The target was the bacterial ATP-dependent Clp protease adapter protein ClpS: MSTEVLEKRSTSTVRKPAPRYRVLLHNDDFNTMEYVVQTLMKAVAGMTQPQAVNIMMEAHTNGVALVITCALEPAEFYCETLKNHGLSSTIEPDE

The starting binder was a nanobody (VHH): QVQLVESGGGVVQAGGSLRLSCAASGSTSDIFEMAWYRQAPGNVRRLVAAILTIGGIPNYEDSVRGRFTISRDNAENTVSLQMNSLKPEDTAIYYCNVKTAPGFSTITEDSWGQGTQVTVSS

Structure prediction before any mutation:
Amino acid sequence: MSTEVLEKRSTSTVRKPAPRYRVLLHNDDFNTMEYVVQTLMKAVAGMTQPQAVNIMMEAHTNGVALVITCALEPAEFYCETLKNHGLSSTIEPDE
Amino acid sequence: QVQLVESGGGVVQAGGSLRLSCAASGSTSDIFEMAWYRQAPGNVRRLVAAILTIGGIPNYEDSVRGRFTISRDNAENTVSLQMNSLKPEDTAIYYCNVKTAPGFSTITEDSWGQGTQVTVSS
């Protein structure tokens, strides 16, 4: 009994990274590129226009772009905010 | 459909300058990028400079960076290429290009000008 308890040691030597989630923007045929850029800047604190343009252009070119990587709760907030503005957004684990 | 009218080509001595201009008309509301390409004899057409309509962000081929400046007049849908410190290897047919897309889609269409000759003599 005591031997099994000792082997259930803390896993302090193997540290899992904090769960992170990728917030993705998908392209669409309805929203203008200018609207997408302005919406990204409003939805994501600290996002600059050059950053928003780059994200928009990547989604245009590739169909999808990474907006931000963060913890689950903020990722859900960003995703819902983008969707409430008429954009297509999803989240996925960063692994 | 977008129609493009180019101007400003010609013959210039090495070290000189030229300014190319291209005016877009027709269905211009879907233009998201305007660009200049060039094609030297025996070579493929290659990007020289491009500018996004959103944010006015320019992009240059390495060999022209610092010598060429692309600019856009939003009100008139005109793109210009200021070419300074011209070299004989800049000799080519220069083509105006615009890219259009409906909304924010991955579908992109290109429209091209007829090309304008730039000849740099030594």

The site on ClpS comprised strand residues L25 and H26, the loop from N27 to T32, and helical residues including M33, E34, V36, V37, Q49, V53, M56, M57, A59 and H60. Numbering runs sequentially along each chain, without an antibody scheme. All structures and binding effects described here were computed, and none was measured. Each variant was built on and compared with the best design so far, called the template.

## Variant 1: L52->F

Binder L52, in CDR2, rested against target M57. For the L52->F variant, predicted binding strength shrank sharply. No reliable pose emerged, suggesting that a rigid ring fitted poorly where leucine had met the methionine.

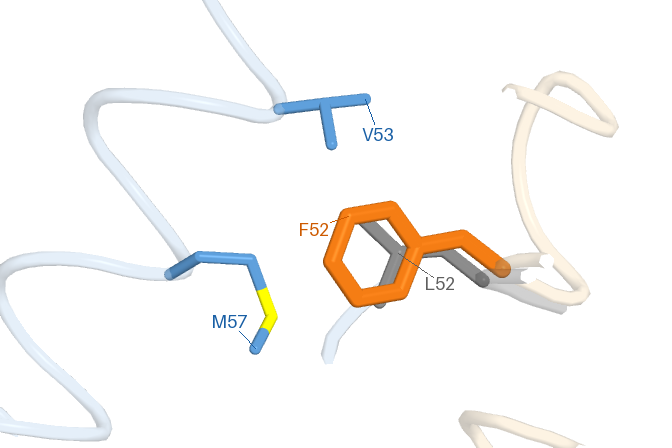
L52->F near target V53 and M57, with the old side chain gray, the new one orange and target residues blue. Only one of the repeated predictions is pictured each time, with dashes for its possible hydrogen bonds; some don't hold up in repeat predictions, and the text doesn't count them.

## Variant 2: L52->R

The same leucine beside target M57 became arginine. On a quick pass, this seemed to hurt predicted binding badly. The complex could not be placed with confidence. Like phenylalanine, arginine may have been too large, and it also brought charge to a nonpolar contact.

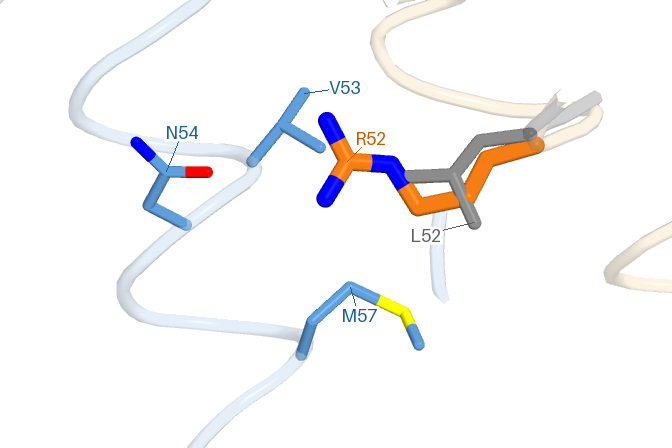
L52->R, overlaid on the earlier pose, near target V53, N54 and M57.

## Variant 3: A101->R

Binder A101, in CDR3, only grazed target M33 and H60. When A101->R was introduced, the prediction was much looser binding. No dependable pose resulted, perhaps because there was little room for a long, charged side chain.

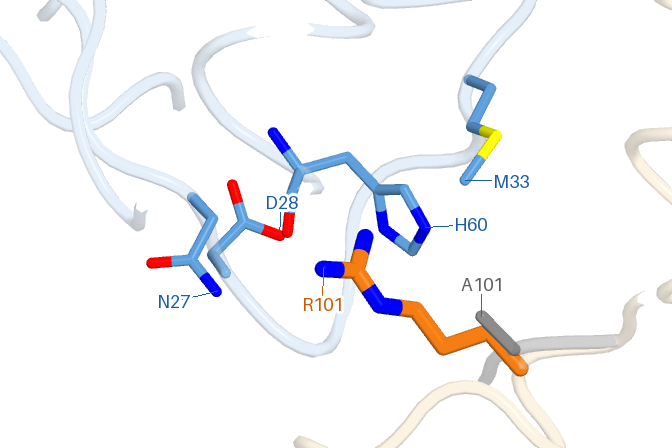
A101->R, overlaid on the earlier pose, near target N27, D28, M33 and H60.

## Variant 4: I54->V

Binder I54, in CDR2, lay against target M33 and E34. For the I54->V variant, computed binding strength grew, and it became the template. Valine kept both contacts and added target V37. Being shorter by one carbon may have let it settle more closely against the helix.

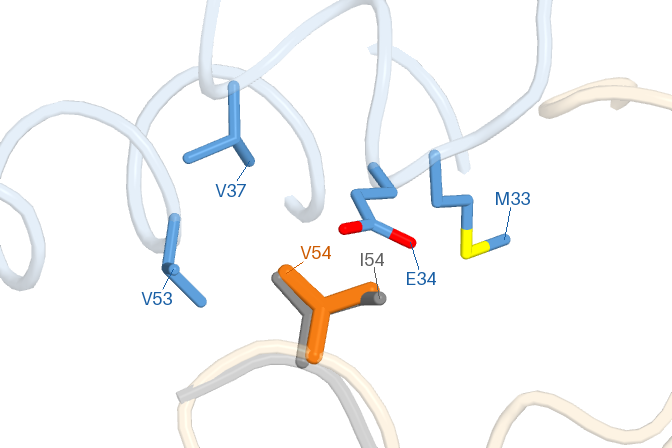
I54->V beside target M33, E34, V37 and V53.

## Variant 5: F32->Y/G55->R/P102->R/F104->G

Binder F32, in CDR1, met target M33, M57 and H60, while binder G55 skimmed target Q49 and binder P102 skimmed target D28 and D29. Binder F104 nestled among target L25, H26, N27, D28, M33, V36, M56 and A59, with backbone hydrogen bonds to D28 and N31. The combination appeared very harmful to predicted binding. The pose was uncertain. Removing the F104 ring probably emptied a pocket, although the other changes may have contributed.

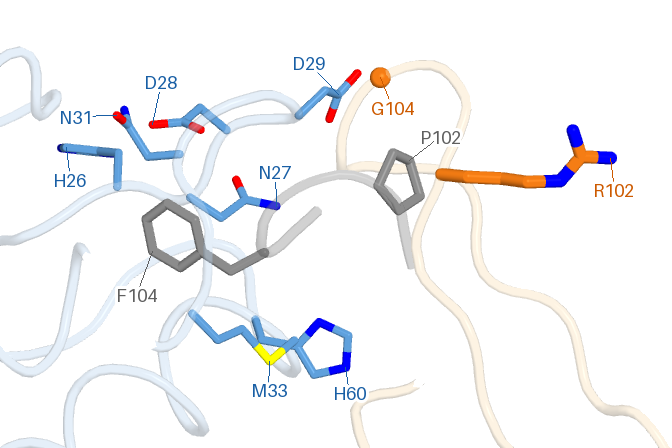
F104->G and P102->R, overlaid on the earlier pose, near target D28, D29, N31 and M33.

## Variant 6: G103->N

Binder G103 ran lightly along target residues D28 to M33. Introducing G103->N gave far looser modelled binding. Asparagine contacted target D29 and F30 and hydrogen-bonded to the D29 backbone, while binder F104 lost target M33 and gained H60. A side chain here may have unseated the neighbouring ring, outweighing the new bond.

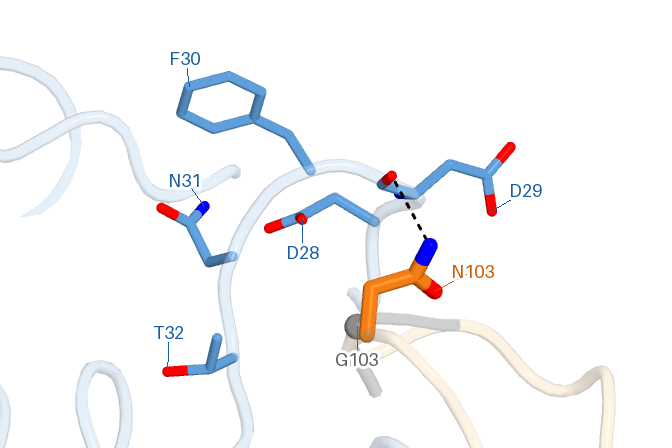
G103->N beside the target loop from D28 to T32.

## Variant 7: F32->T/G55->H/G103->A/S105->Y

Binder F32 covered target M33, M57 and H60, and the two glycines brushed target Q49 and the target loop, respectively. Binder S105 lay against target D29, its backbone hydrogen-bonded to target D28 and H60. For this variant, expected binding strength fell steeply. No trustworthy pose was found. Crowding on both sides of binder F104 and loss of the F32 ring were both plausible causes.

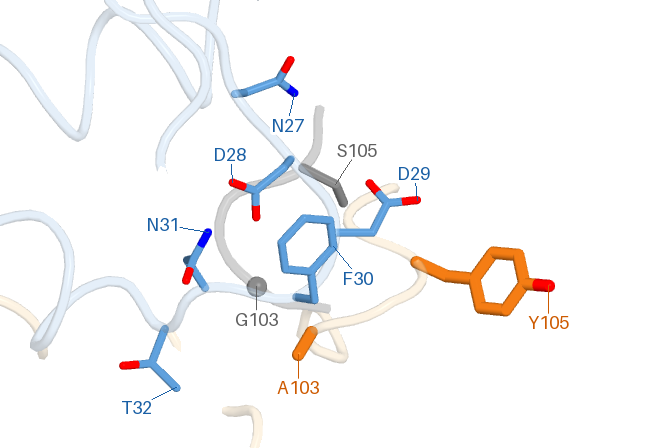
S105->Y and G103->A, overlaid on the earlier pose, near target N27 to T32.

## Variant 8: F32->Y/G103->V/F104->Y/T108->G

Both binder phenylalanines, which flanked target M33, gained a hydroxyl. Binder G103, along the target loop, became valine, and binder T108, only marginally touching target H60 in this template, became glycine. Together these seemed to hurt predicted binding severely. The binding mode was unresolved. Polar groups at nonpolar contacts or a branched residue at binder position 103 could have been responsible.

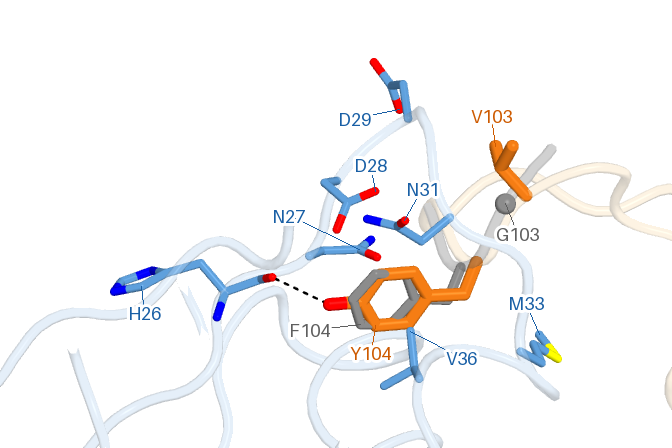
F104->Y and G103->V near target H26, D28, D29, N31, M33 and V36.

## Variant 9: F32->P

Here the binder ring spanning target M33, M57 and H60 was replaced alone. With F32->P introduced, much looser binding was predicted. No credible pose remained. Proline probably could not cover the methionines as phenylalanine had, and may also have distorted CDR1.

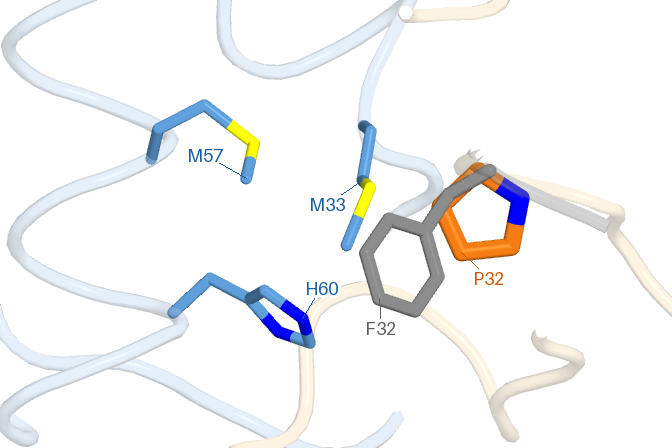
F32->P near target M33, M57 and H60.

## Variant 10: G55->L/I57->F/S105->R/T106->L

Binder G55 lay near target Q49, and binder I57 leaned on target V53. Binder S105 engaged target D28, D29 and H60, while binder T106 skirted target N27 and A59 to G63. For this variant, computed binding strength dropped greatly. It had no well-defined pose. All four side chains grew, making crowding likely, but no single change could be blamed.

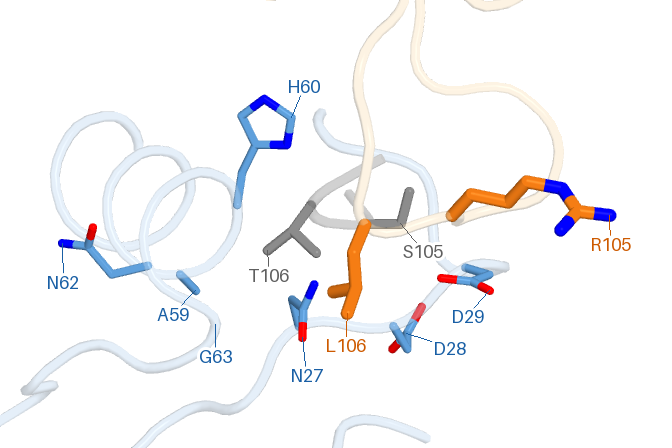
T106->L and S105->R, overlaid on the earlier pose, near target N27, D28, D29 and H60.

## Variant 11: F104->R

Binder F104 filled the pocket lined by target L25, M33, V36 and M56. At a glance, F104->R looked highly damaging to predicted binding. The binder could not be positioned reliably. Despite the nearby target aspartates, burying a charge among these nonpolar residues was probably costly.

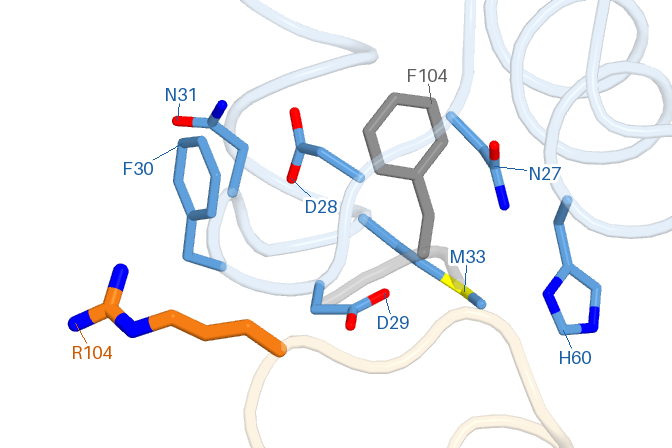
F104->R, overlaid on the earlier pose, near target D28, D29, N31 and M33.

## Variant 12: F104->H

The binder's phenylalanine in that pocket was next exchanged for another aromatic ring. Introducing F104->H led to far looser binding in the prediction. Again no convincing pose appeared. Histidine is smaller and more polar, so aromaticity alone seemed insufficient.

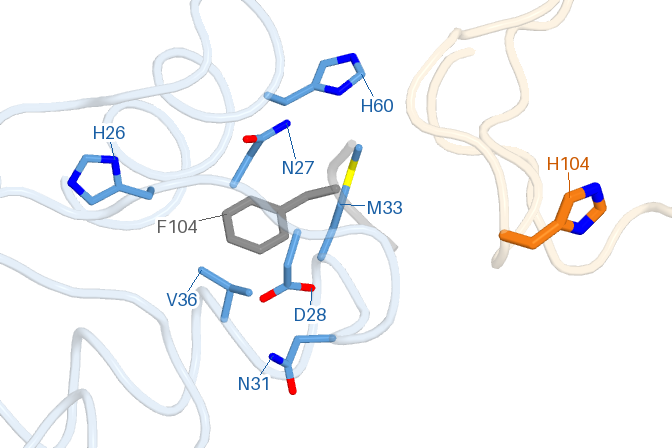
F104->H near target H26, D28, N31, M33 and V36.

## Variant 13: D30->N/V54->I/I57->E/T106->P

Binder D30 had no steady target contact, V54 met target M33, E34 and V37, binder I57 met target V53, and binder T106 touched the site only lightly. For this variant, modelled binding strength shrank. The restored isoleucine contacted target E34 and V53 and made a backbone hydrogen bond to target Q49, but missed M33 and V37. Binder E57 and N30 made no lasting contact, P106 remained peripheral, and F104 gained contact with target H60. Disturbed nonpolar packing by CDR2 was a plausible cause, though not an isolated one.

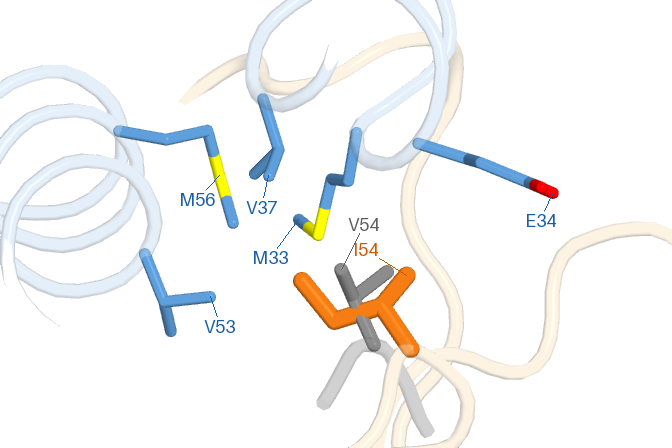
V54->I beside target M33, E34, V37 and V53.

## Variant 14: P102->Y

Binder P102 made glancing contact with target D28 and D29. On first inspection, P102->Y seemed to hurt predicted binding. Tyrosine lay against target D29, but binder F104 lost target H26 and M33 while gaining H60. Proline's rigidity may have helped hold that ring in place.

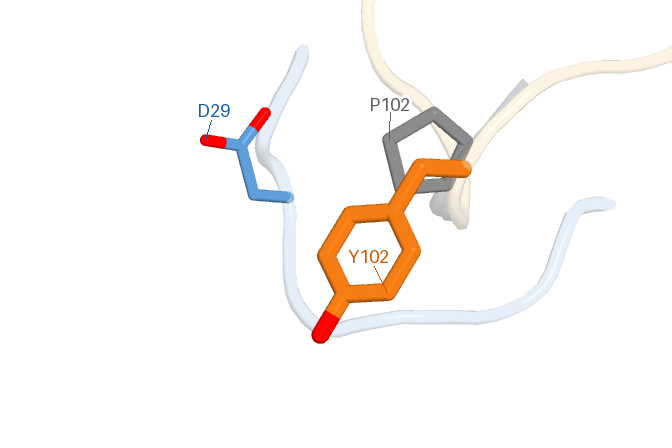
P102->Y beside target D29.

## Variant 15: G55->Q

Binder G55 scarcely reached target Q49. When G55->Q was introduced, tighter binding was predicted, and this variant became the template. The new glutamine lay against target Q49 and hydrogen-bonded to it. Amides can both donate and accept hydrogen bonds, which probably suited this pairing.

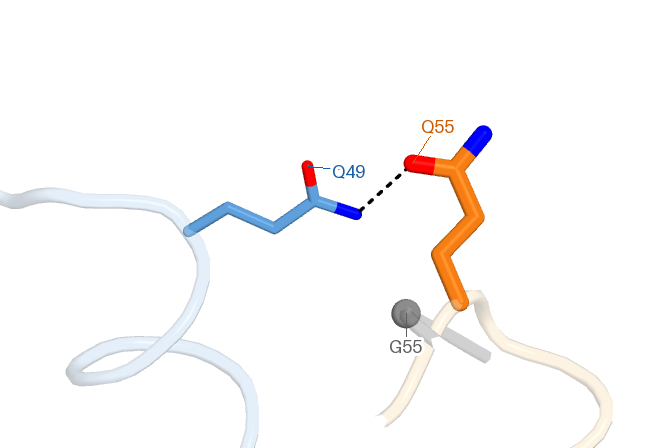
G55->Q beside target Q49.

## Variant 16: Q55->G/S105->G/T106->P/I107->N

Binder Q55 was bonded to target Q49, and binder S105 engaged target D28, D29 and H60. Binder T106 was peripheral, and I107 had no steady contact. For this variant, predicted binding strength grew, making it the new template.

Binder G105 gave up the D29 contact but kept the backbone hydrogen bonds to target D28 and H60, while binder P106 and N107 brushed target D29. The Q49 bond disappeared, as did a backbone bond from binder F104 to target N27, so these contacts did not explain the gain. The glycine-proline pair may have favored the bound shape of CDR3, but neither change was tested alone.

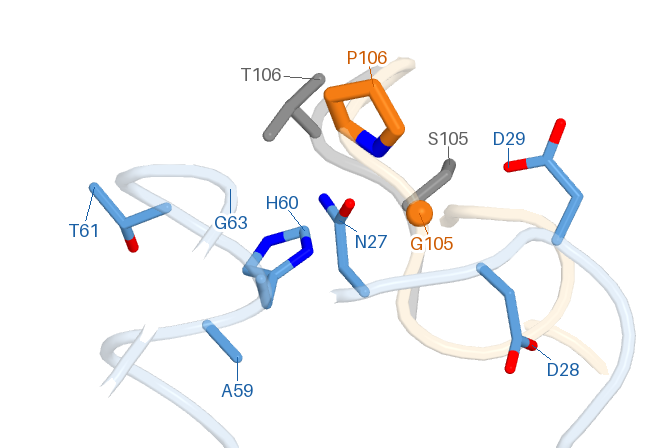
S105->G and T106->P near target N27, D28, D29 and H60.

## Variant 17: T108->I

In this template, binder T108 hydrogen-bonded to target H60. A quick assessment of T108->I suggested that it hurt predicted binding. Isoleucine still touched the histidine, and binder F104 gained a backbone bond to it, but this apparently did not make up for the lost threonine hydroxyl.

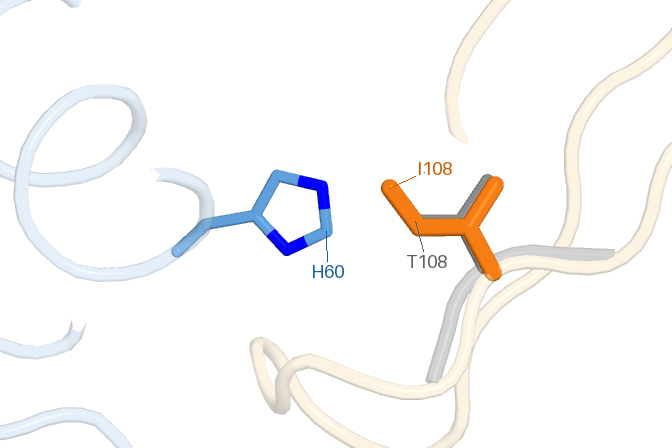
T108->I beside target H60.

## Variant 18: G55->N/G103->H/F104->Y/P106->S

Binder G55 and P106 touched the target lightly, G103 shared a backbone hydrogen bond with target D29, and binder F104 occupied the pocket. Introducing these changes produced much looser computed binding.

Binder Y104 hydrogen-bonded to the target H26 backbone and to H60, but lost target L25 and the backbone bond with D28. Binder H103 lay against target D29 and F30 without the glycine's bond, and binder S106 stayed peripheral. Binder N55 met target Q49 and V53, yet binder V54 lost target M33 and V37, and binder I57 lost target V53. Both loops seemed to have shifted, with no single change identifiable as the cause.

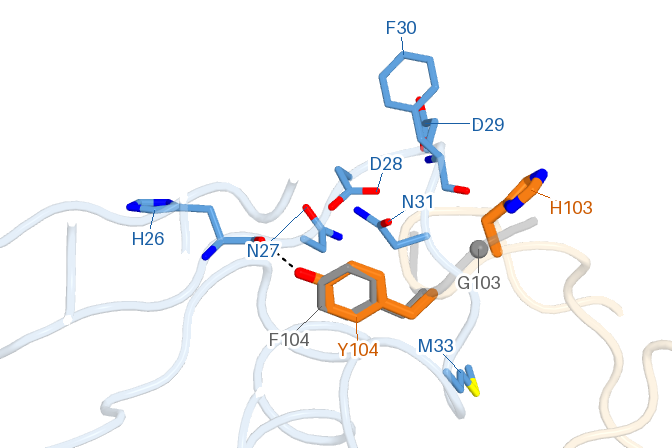
F104->Y and G103->H near target H26, D28, D29, F30 and M33.

## Variant 19: F104->Q

Binder F104 still sat against target L25, M33, V36 and M56, its backbone bonded to target D28 and N31. For the F104->Q variant, predicted binding strength shrank drastically. No pose could be assigned with confidence. A flexible, polar amide was probably a poor filler for this largely nonpolar pocket.

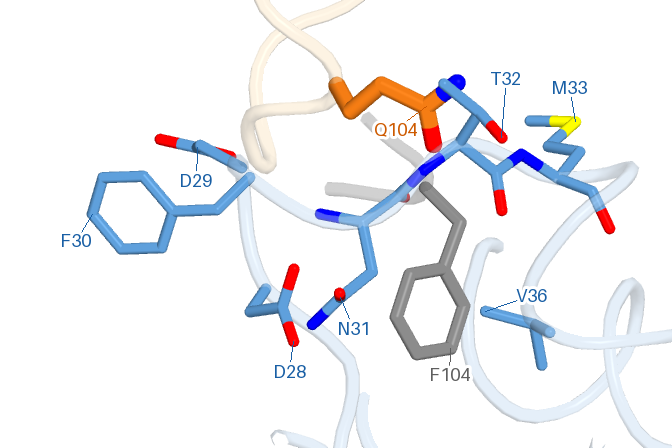
F104->Q, overlaid on the earlier pose, near target D28, N31, M33 and V36.

## What the target favored

The best design overall was variant 16: QVQLVESGGGVVQAGGSLRLSCAASGSTSDIFEMAWYRQAPGNVRRLVAAILTVGGIPNYEDSVRGRFTISRDNAENTVSLQMNSLKPEDTAIYYCNVKTAPGFGPNTEDSWGQGTQVTVSS

It differed from the start by I54->V/S105->G/T106->P/I107->N and was predicted to bind far better, with a confidently modelled interface.

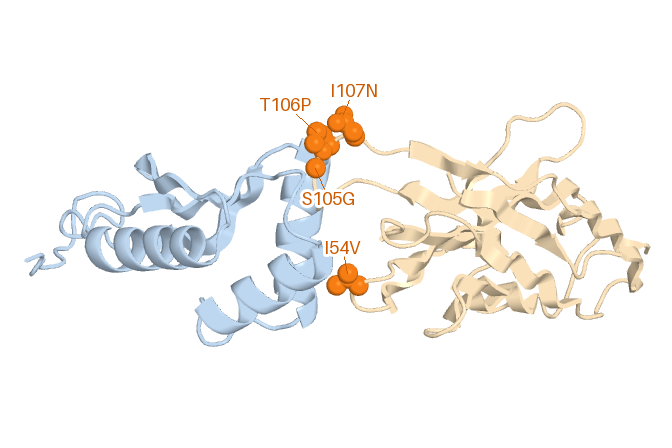
The whole final complex, with the target pale blue, the binder pale orange and side chains differing from the start as orange spheres.

The predictions favored phenylalanine at binder position 104, seated among target L25, M33, V36 and M56. Glycines on either side accompanied backbone hydrogen bonds to target D28, D29, N31 and H60. Proline was preferred to tyrosine at binder position 102, and threonine to isoleucine at 108, where it bonded to target H60. Binder G105, P106 and N107 were supported only as a group.

Against the target helices, the predictions favored nonpolar binder residues: F32 over target M33 and M57, L52 at target M57, the compact V54 at target M33 and V37, and, less certainly, I57 at target V53. Glutamine at binder position 55 helped on its own but was dispensable.

The changes to avoid, by these predictions, were polar or charged residues at binder position 104, a side chain at 103, bulk at 52 or 101, and proline at 32. New contacts at the rim generally did not pay when they came with a disturbed fit of the central phenylalanine.